# Designing a minibinder for 2-oxo-4-hydroxy-4-carboxy-5-ureidoimidazoline decarboxylase

The target, 2-oxo-4-hydroxy-4-carboxy-5-ureidoimidazoline decarboxylase: MDINVVNALAYEDFVKLFGNVVEKCPLISAAIWSYRPFKDLADIEARISEFIHSLPDSGKEGILRCHPDLAGRDLQSGTLTPESQEEQSQAGMTTLDSAEIVHMYRLNSEYKERFGFPFVICARLNNKADIVRQLSERLKNRRTAELECAIEEVKKICSLRLHSIVLSDIQTKL

The starting binder: SKVKELIEEVEELIEELEGSDMEPIVGEAFYRAVLKPIKEGTISDKEAIKRLKVIKKLAKESLKEWRKEQ

Backbone model:
């Protein structure tokens, strides 16, 4: 969809179309619609980033808590959002053996115990080994550093989801 | 006015969301989409009603989910 079509969307249609670019946070798309007309995809990204960074830490943690566990119950039961299902599948989370699933469960549980929110990583940019390694490394972070790191991963996920909806200048000029 | 009624309804939902993860998110969305444009005089009543109805619906959904977790 090119940016001119995006800018012509009715409010309700915009909120629905962009409602899951930040996982289960359609209020963010409701908040940024007033900045239309957007110049390009990067302008949409910037407005979402501004919204997230304007939140207190409790709001940023609330965004993180909307995200599913990697290789968790929702993947196993097929109750992920379509975007999360595709992302985890591409990262190899659907091909874990029993020992790997148990290992992921233990790491996810330890992470949530330490930080109070699920581990978030942009699965499209990481393979199975990267995910395990980063989960183990990030468990050692200070709480404030980890919140910042997790929010940067949310922004990476958002950027890739936006690219699947909105044509970039390169794509529209082909 | 219809705008005033909807503002009060959203404010009540935010109060009911106190202590939840979603309260600051709803509050910021409400401020950016509605309160700030009204204060700046950059939004019509018709447009404000439209935005308020969407935010109210989303806030109600957030409250419903939070109550299940309580």

Every structure and binding outcome here is a computed prediction, not a measurement.

## 1. p.Asp21Pro

Binder Asp21, in a loop, touches target Gly62 and forms a salt bridge with target Arg65. Is p.Asp21Pro predicted to harm or help the complex?

It helps, and becomes the baseline. Pro21 rests against Arg65, binder Ile25 reaches target Gly59 and Gly62, and binder Arg32 pairs with target Glu50. Better seating of the neighboring helix may outweigh the lost salt bridge.

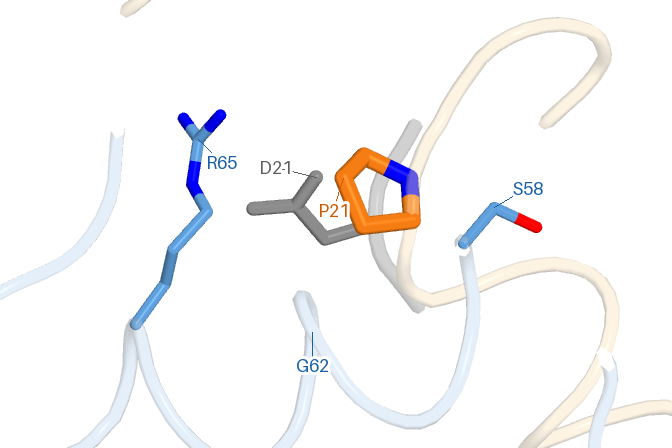
Binder p.Asp21Pro near Ser58, Gly62 and Arg65, with the old side chain gray, the new one orange and target residues blue. Here and below, any dashes link polar atoms that lie close in one sampled model; the text counts only contacts that most of the models share.

## 2. p.Ile25Leu/p.Ala29Ile

In the binder's second helix, Ile25 and Ala29 both touch target Leu27 and Phe51, with Ile25 also reaching Leu55, Gly59 and Gly62. How does p.Ile25Leu/p.Ala29Ile compare with the baseline?

It probably underperforms by a wide margin. The binder can no longer be placed reliably. Both positions stay hydrophobic, suggesting a problem of shape, though either change could be responsible.

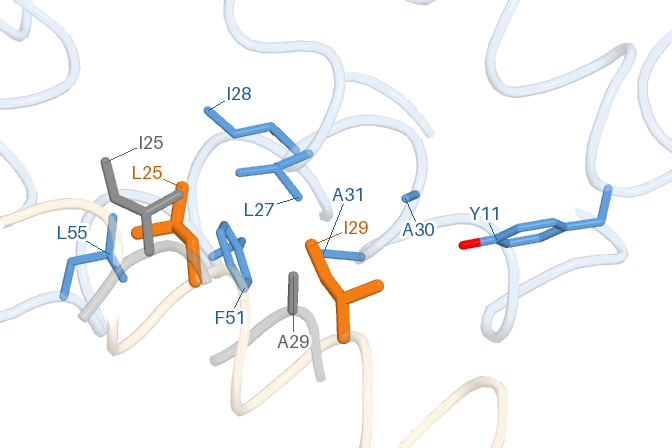
Binder p.Ile25Leu/p.Ala29Ile near target Leu27, Phe51 and Leu55.

## 3. p.Arg32Lys/p.Glu69Thr

Binder Arg32 lies against target Ala31 and Phe51, pairs with Glu50, and hydrogen-bonds to Ser54 and, through a backbone contact, Ser34. Binder Glu69 has no stable partner. Does p.Arg32Lys/p.Glu69Thr gain or lose predicted affinity?

It loses affinity. Lys32 only brushes the site, and Thr69 finds no partner. Lysine keeps the charge but lacks arginine's broad hydrogen-bonding tip, the likelier explanation.

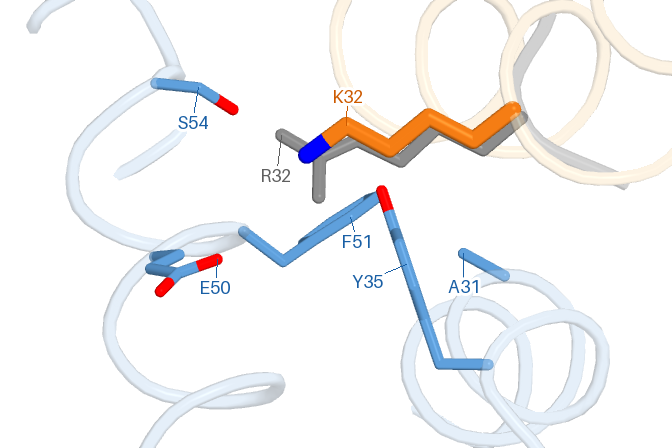
Binder p.Arg32Lys near target Glu50, Phe51 and Ser54.

## 4. p.Arg32Lys/p.Ala33Arg

Beside the well-connected Arg32, binder Ala33 grazes target Tyr11, Ala30, Ala31 and Ser34. What is the expected affinity change for p.Arg32Lys/p.Ala33Arg?

A large decrease. Lys32 disengages, Arg33 meets target Ala31 and Tyr35, and the binder shifts, taking its Ile25 off target Leu27 and Leu55. An arginine next door apparently cannot replace Arg32, and may crowd the interface.

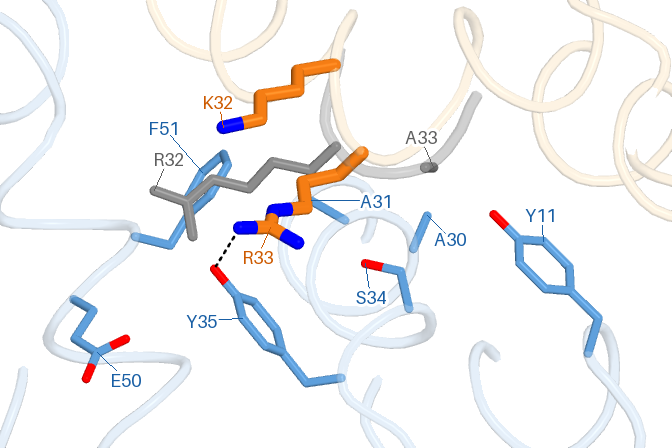
Binder p.Arg32Lys/p.Ala33Arg near target Ala31, Tyr35 and Glu50.

## 5. p.Pro21Ser

Binder Pro21 leans on target Arg65. Is p.Pro21Ser expected to enhance or reduce affinity?

Neither, so proline stays. Ser21 hydrogen-bonds to Arg65. Since serine does about as well, the first step's gain may owe more to removing aspartate than to proline's rigidity.

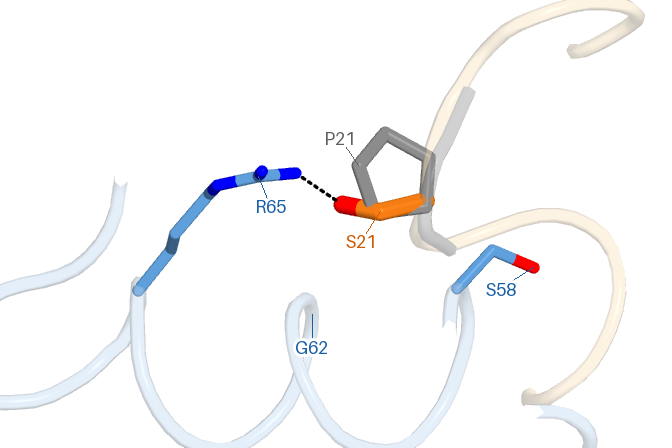
Binder p.Pro21Ser near target Ser58, Gly62 and Arg65.

## 6. p.Ala29Met/p.Leu58Ala

Binder Ala29 sits against target Leu27 and Phe51, while Leu58, in the binder's third helix, covers target Pro26 and Leu27. In which direction does p.Ala29Met/p.Leu58Ala push predicted binding?

Sharply downward. Met29 reaches target Ala30, Ala31 and Phe51, while Ala58 hardly meets the surface. Binder Ile25 leaves the target's glycines, and binder Arg32 loses its bond to Ser54. Crowding at 29, a gap at 58, or both could explain this.

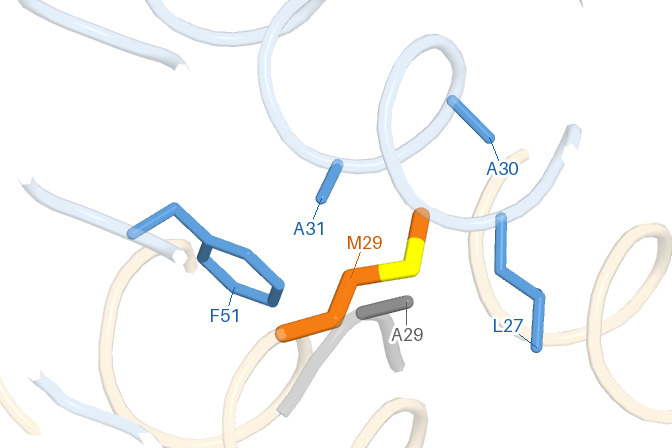
Binder p.Ala29Met near target Leu27, Ala30, Ala31 and Phe51.

## 7. p.Arg32Phe/p.Lys50Arg

Binder Arg32 links target Glu50 and Ser54, while binder Lys50 skims target Glu12. Is p.Arg32Phe/p.Lys50Arg predicted to be harmful or helpful?

Very harmful. Arg50 finds target Tyr11, but Phe32 makes only glancing contact, and binder Ala29 leaves target Phe51. Phenylalanine offers neither charge nor side-chain hydrogen bonds, making it the main suspect.

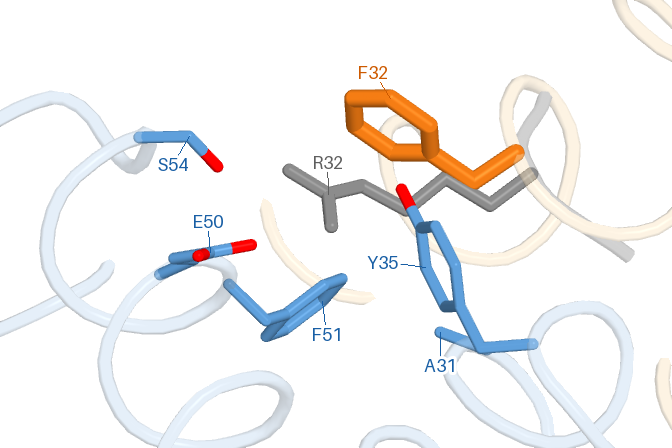
Binder p.Arg32Phe near target Tyr35, Glu50, Phe51 and Ser54.

## 8. p.Ala29Gly

Binder Ala29 presents just a methyl group to target Leu27 and Phe51. How does p.Ala29Gly measure up against the baseline?

It probably falls far short. Gly29 scarcely reaches Phe51, binder Ile25 loses Leu27, and binder Arg32 loses its salt bridge to target Glu50. The methyl likely fills a snug space, and glycine may also loosen the helix.

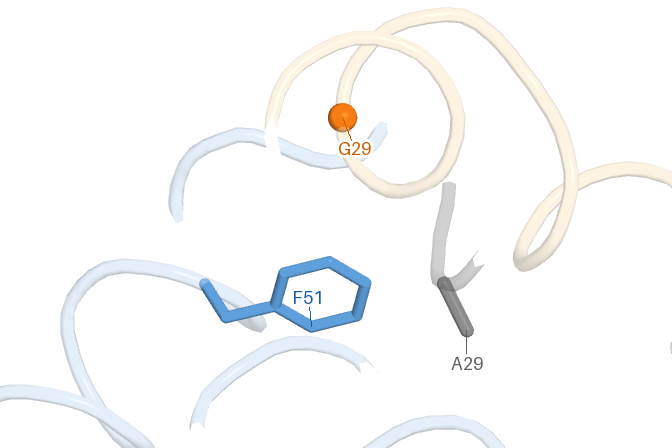
Binder p.Ala29Gly near target Phe51, with the old binder laid onto the new pose.

## 9. p.Glu47Leu/p.Leu58Met

Binder Glu47 touches target Trp33, and binder Leu58 covers target Pro26 and Leu27. Is p.Glu47Leu/p.Leu58Met modelled to gain or lose affinity?

It loses a great deal. Leu47 has no lasting contact, while Met58 keeps leucine's partners. Flexible methionine may fit less well, or Leu47 may be left exposed; the contacts don't settle it.

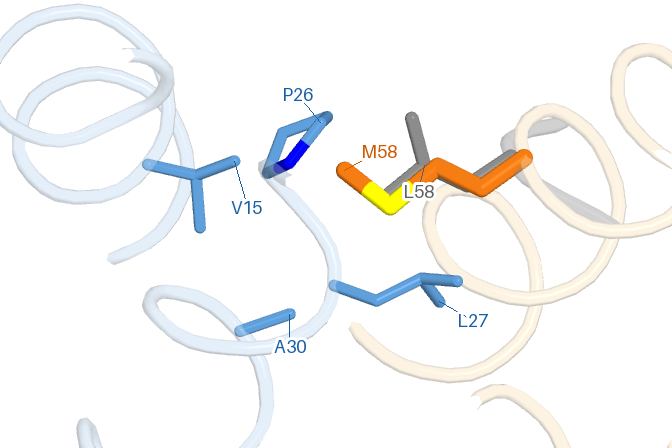
Binder p.Leu58Met near target Val15, Pro26, Leu27 and Ala30.

## 10. p.Pro24Met/p.Val54Leu

Binder Pro24 meets target Pro56 and Gly59, and binder Val54 meets target Tyr11 and Val15. What affinity change is expected from p.Pro24Met/p.Val54Leu?

A steep decrease. Both replacements keep those partners, but binder Ile25 trades target Leu55 and Gly59 for Ile63. Either larger side chain could be nudging the binder out of its fit.

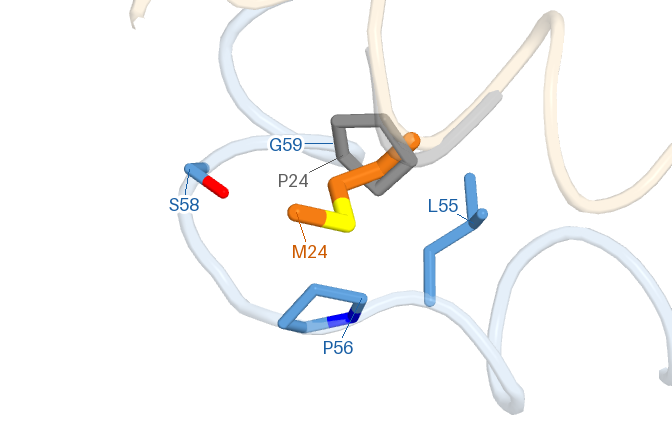
Binder p.Pro24Met near target Leu55, Pro56 and Gly59.

## 11. p.Glu47Asn

Binder Glu47 rests on target Trp33. Should we expect p.Glu47Asn to be affinity-enhancing or affinity-reducing?

Neither, and the baseline stands. Asn47 has no consistent partner, so the Trp33 contact looks dispensable. That casts suspicion on Met58 in step 9, without clearing Leu47.

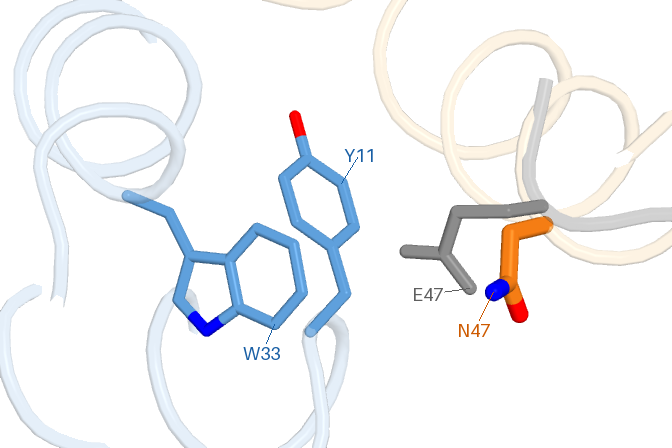
Binder p.Glu47Asn near target Tyr11 and Trp33.

## 12. p.Val26Phe

Binder Val26, in the second helix, touches target Leu27. Which way does p.Val26Phe move computed binding?

Far downward. Phe26 still touches Leu27, so the contacts alone don't explain the drop. The ring may be too bulky for a spot already surrounded by binder side chains.

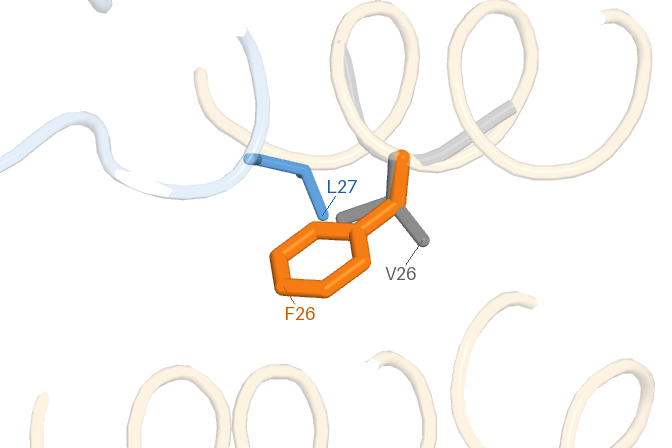
Binder p.Val26Phe beside target Leu27.

## 13. p.Ala33Tyr/p.Lys50Tyr

Binder Ala33 lightly touches target Tyr11, Ala30, Ala31 and Ser34, and binder Lys50 grazes target Glu12. Does p.Ala33Tyr/p.Lys50Tyr harm or help the modelled complex?

It harms it badly. Tyr33 presses against target Tyr11, Ala30, Ala31 and Trp33, and Tyr50 against Tyr11 and Glu12, while binder Arg51 loses Tyr11. Despite the added contacts, either ring may be displacing a better arrangement.

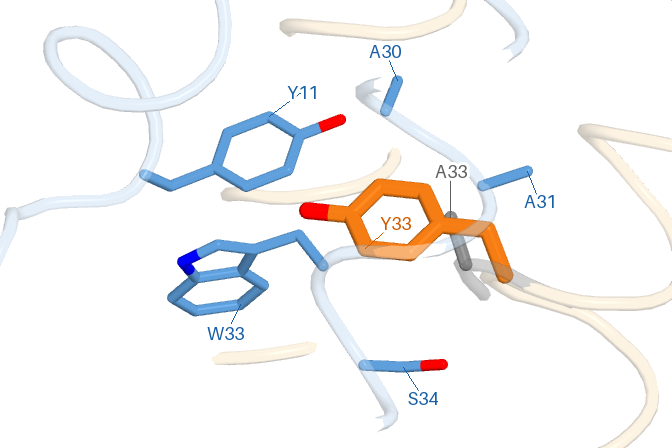
Binder p.Ala33Tyr near target Tyr11, Ala30, Ala31 and Trp33.

## 14. p.Met22Tyr/p.Lys50Arg

Binder Met22, early in the second helix, only brushes target Leu27, Gly62 and Cys66, as binder Lys50 does target Glu12. How does p.Met22Tyr/p.Lys50Arg fare against the baseline?

It probably outperforms it, and becomes the new baseline. Tyr22 settles on Gly62, Arg50 meets Glu12, and binder Ile25 trades target Leu55 for Ile63. Glycine leaves room for a flat ring, and arginine suits an acidic neighbor, so either change could contribute.

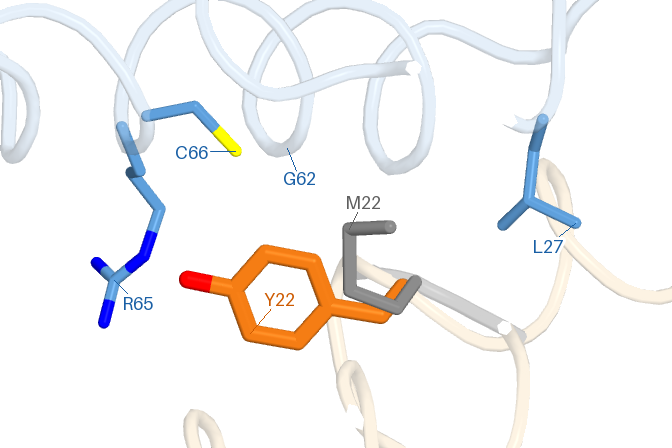
Binder p.Met22Tyr near target Leu27, Gly62, Arg65 and Cys66.

## 15. p.Arg51Leu

Binder Arg51, in the third helix, lies along target Tyr11 and Trp33 and hydrogen-bonds to Ser34. Does predicted affinity rise or fall with p.Arg51Leu?

It falls. Leu51 keeps both aromatic partners but cannot bond to Ser34, and binder Arg50 loses target Glu12. Arginine's polar tip seems to add something that hydrophobic contact cannot supply.

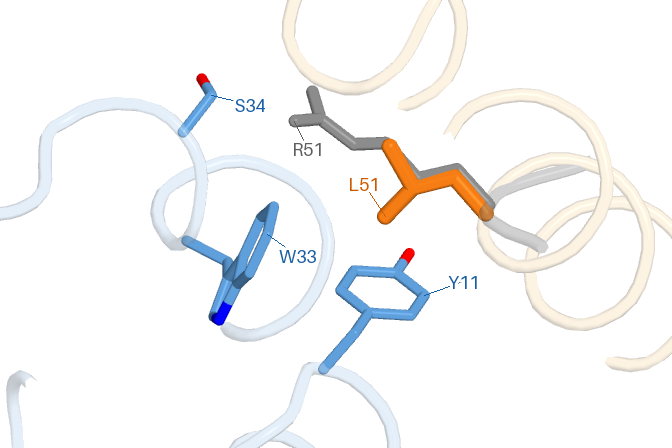
Binder p.Arg51Leu near target Tyr11, Trp33 and Ser34.

## 16. p.Tyr22Ser/p.Glu69Trp

Binder Tyr22 covers target Gly62, and in this baseline binder Glu69 forms a salt bridge with target Arg65. What is the expected effect of p.Tyr22Ser/p.Glu69Trp on affinity?

A large decrease. Neither replacement holds on to the target. Binder Pro21 also leaves Arg65, and binder Ile25 leaves Gly62 and Ile63. Losing the ring, the salt bridge or both seems to release this edge of the interface.

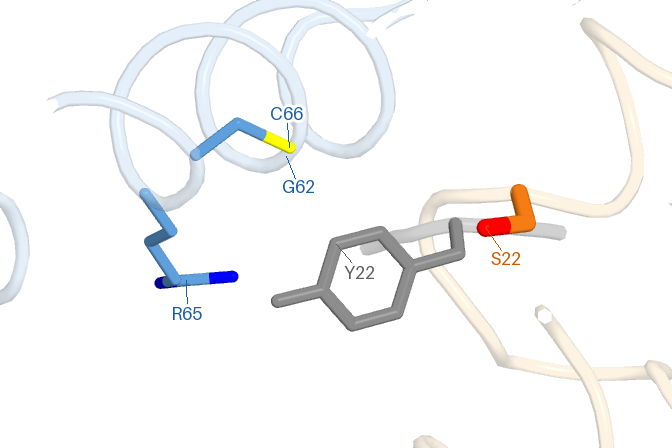
Binder p.Tyr22Ser near target Gly62, Arg65 and Cys66.

## 17. p.Tyr22Ile

Binder Tyr22 has target Gly62 as its partner. Is p.Tyr22Ile expected to enhance or reduce affinity?

Expected to reduce it greatly. Ile22 hardly reaches Gly62, and binder Arg51 loses its bond to target Ser34. Hydrophobicity alone appears insufficient: branched isoleucine probably cannot cover the surface as the ring does.

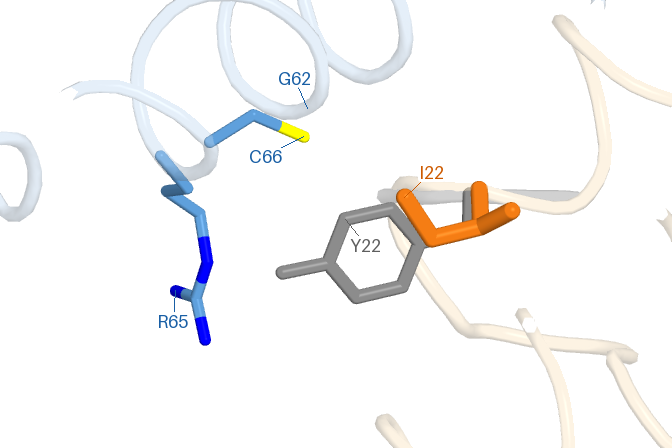
Binder p.Tyr22Ile near target Gly62, Arg65 and Cys66.

## What this target wants from a binder

The best design carries p.Asp21Pro/p.Met22Tyr/p.Lys50Arg. It has a confidently modelled interface and is predicted to bind far better than the starting binder.

Its sequence: SKVKELIEEVEELIEELEGSPYEPIVGEAFYRAVLKPIKEGTISDKEAIRRLKVIKKLAKESLKEWRKEQ

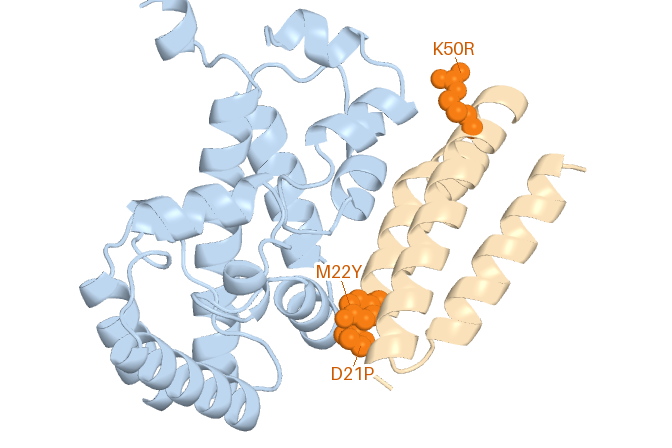
The final complex, with the target pale blue, the binder pale orange and the side chains that differ from the start as orange spheres.

The predictions favor a closely fitted hydrophobic center, with binder Ile25, Val26, Ala29 and Leu58 gathered around target Leu27, and Ile25 and Ala29 also meeting Phe51. The evidence is most direct for Val26 and Ala29, each changed alone. Compact Pro24, Ala33 and Val54 also look worth keeping, though they were only changed in pairs.

Around that center, the predictions favor binder Arg32 for target Glu50 and Ser54, and binder Arg51 for target Tyr11, Trp33 and Ser34. Near target Gly62 and Arg65, they prefer proline or serine at binder position 21 and tyrosine at 22. Binder Arg50 and Glu69 face opposite charges, but their individual value is unresolved, while position 47 accepts glutamate or asparagine.

They argue against extra bulk in the center, glycine at 29, isoleucine at 22, and replacing Arg32 or Arg51, even with a residue that preserves the charge or the hydrophobic contact.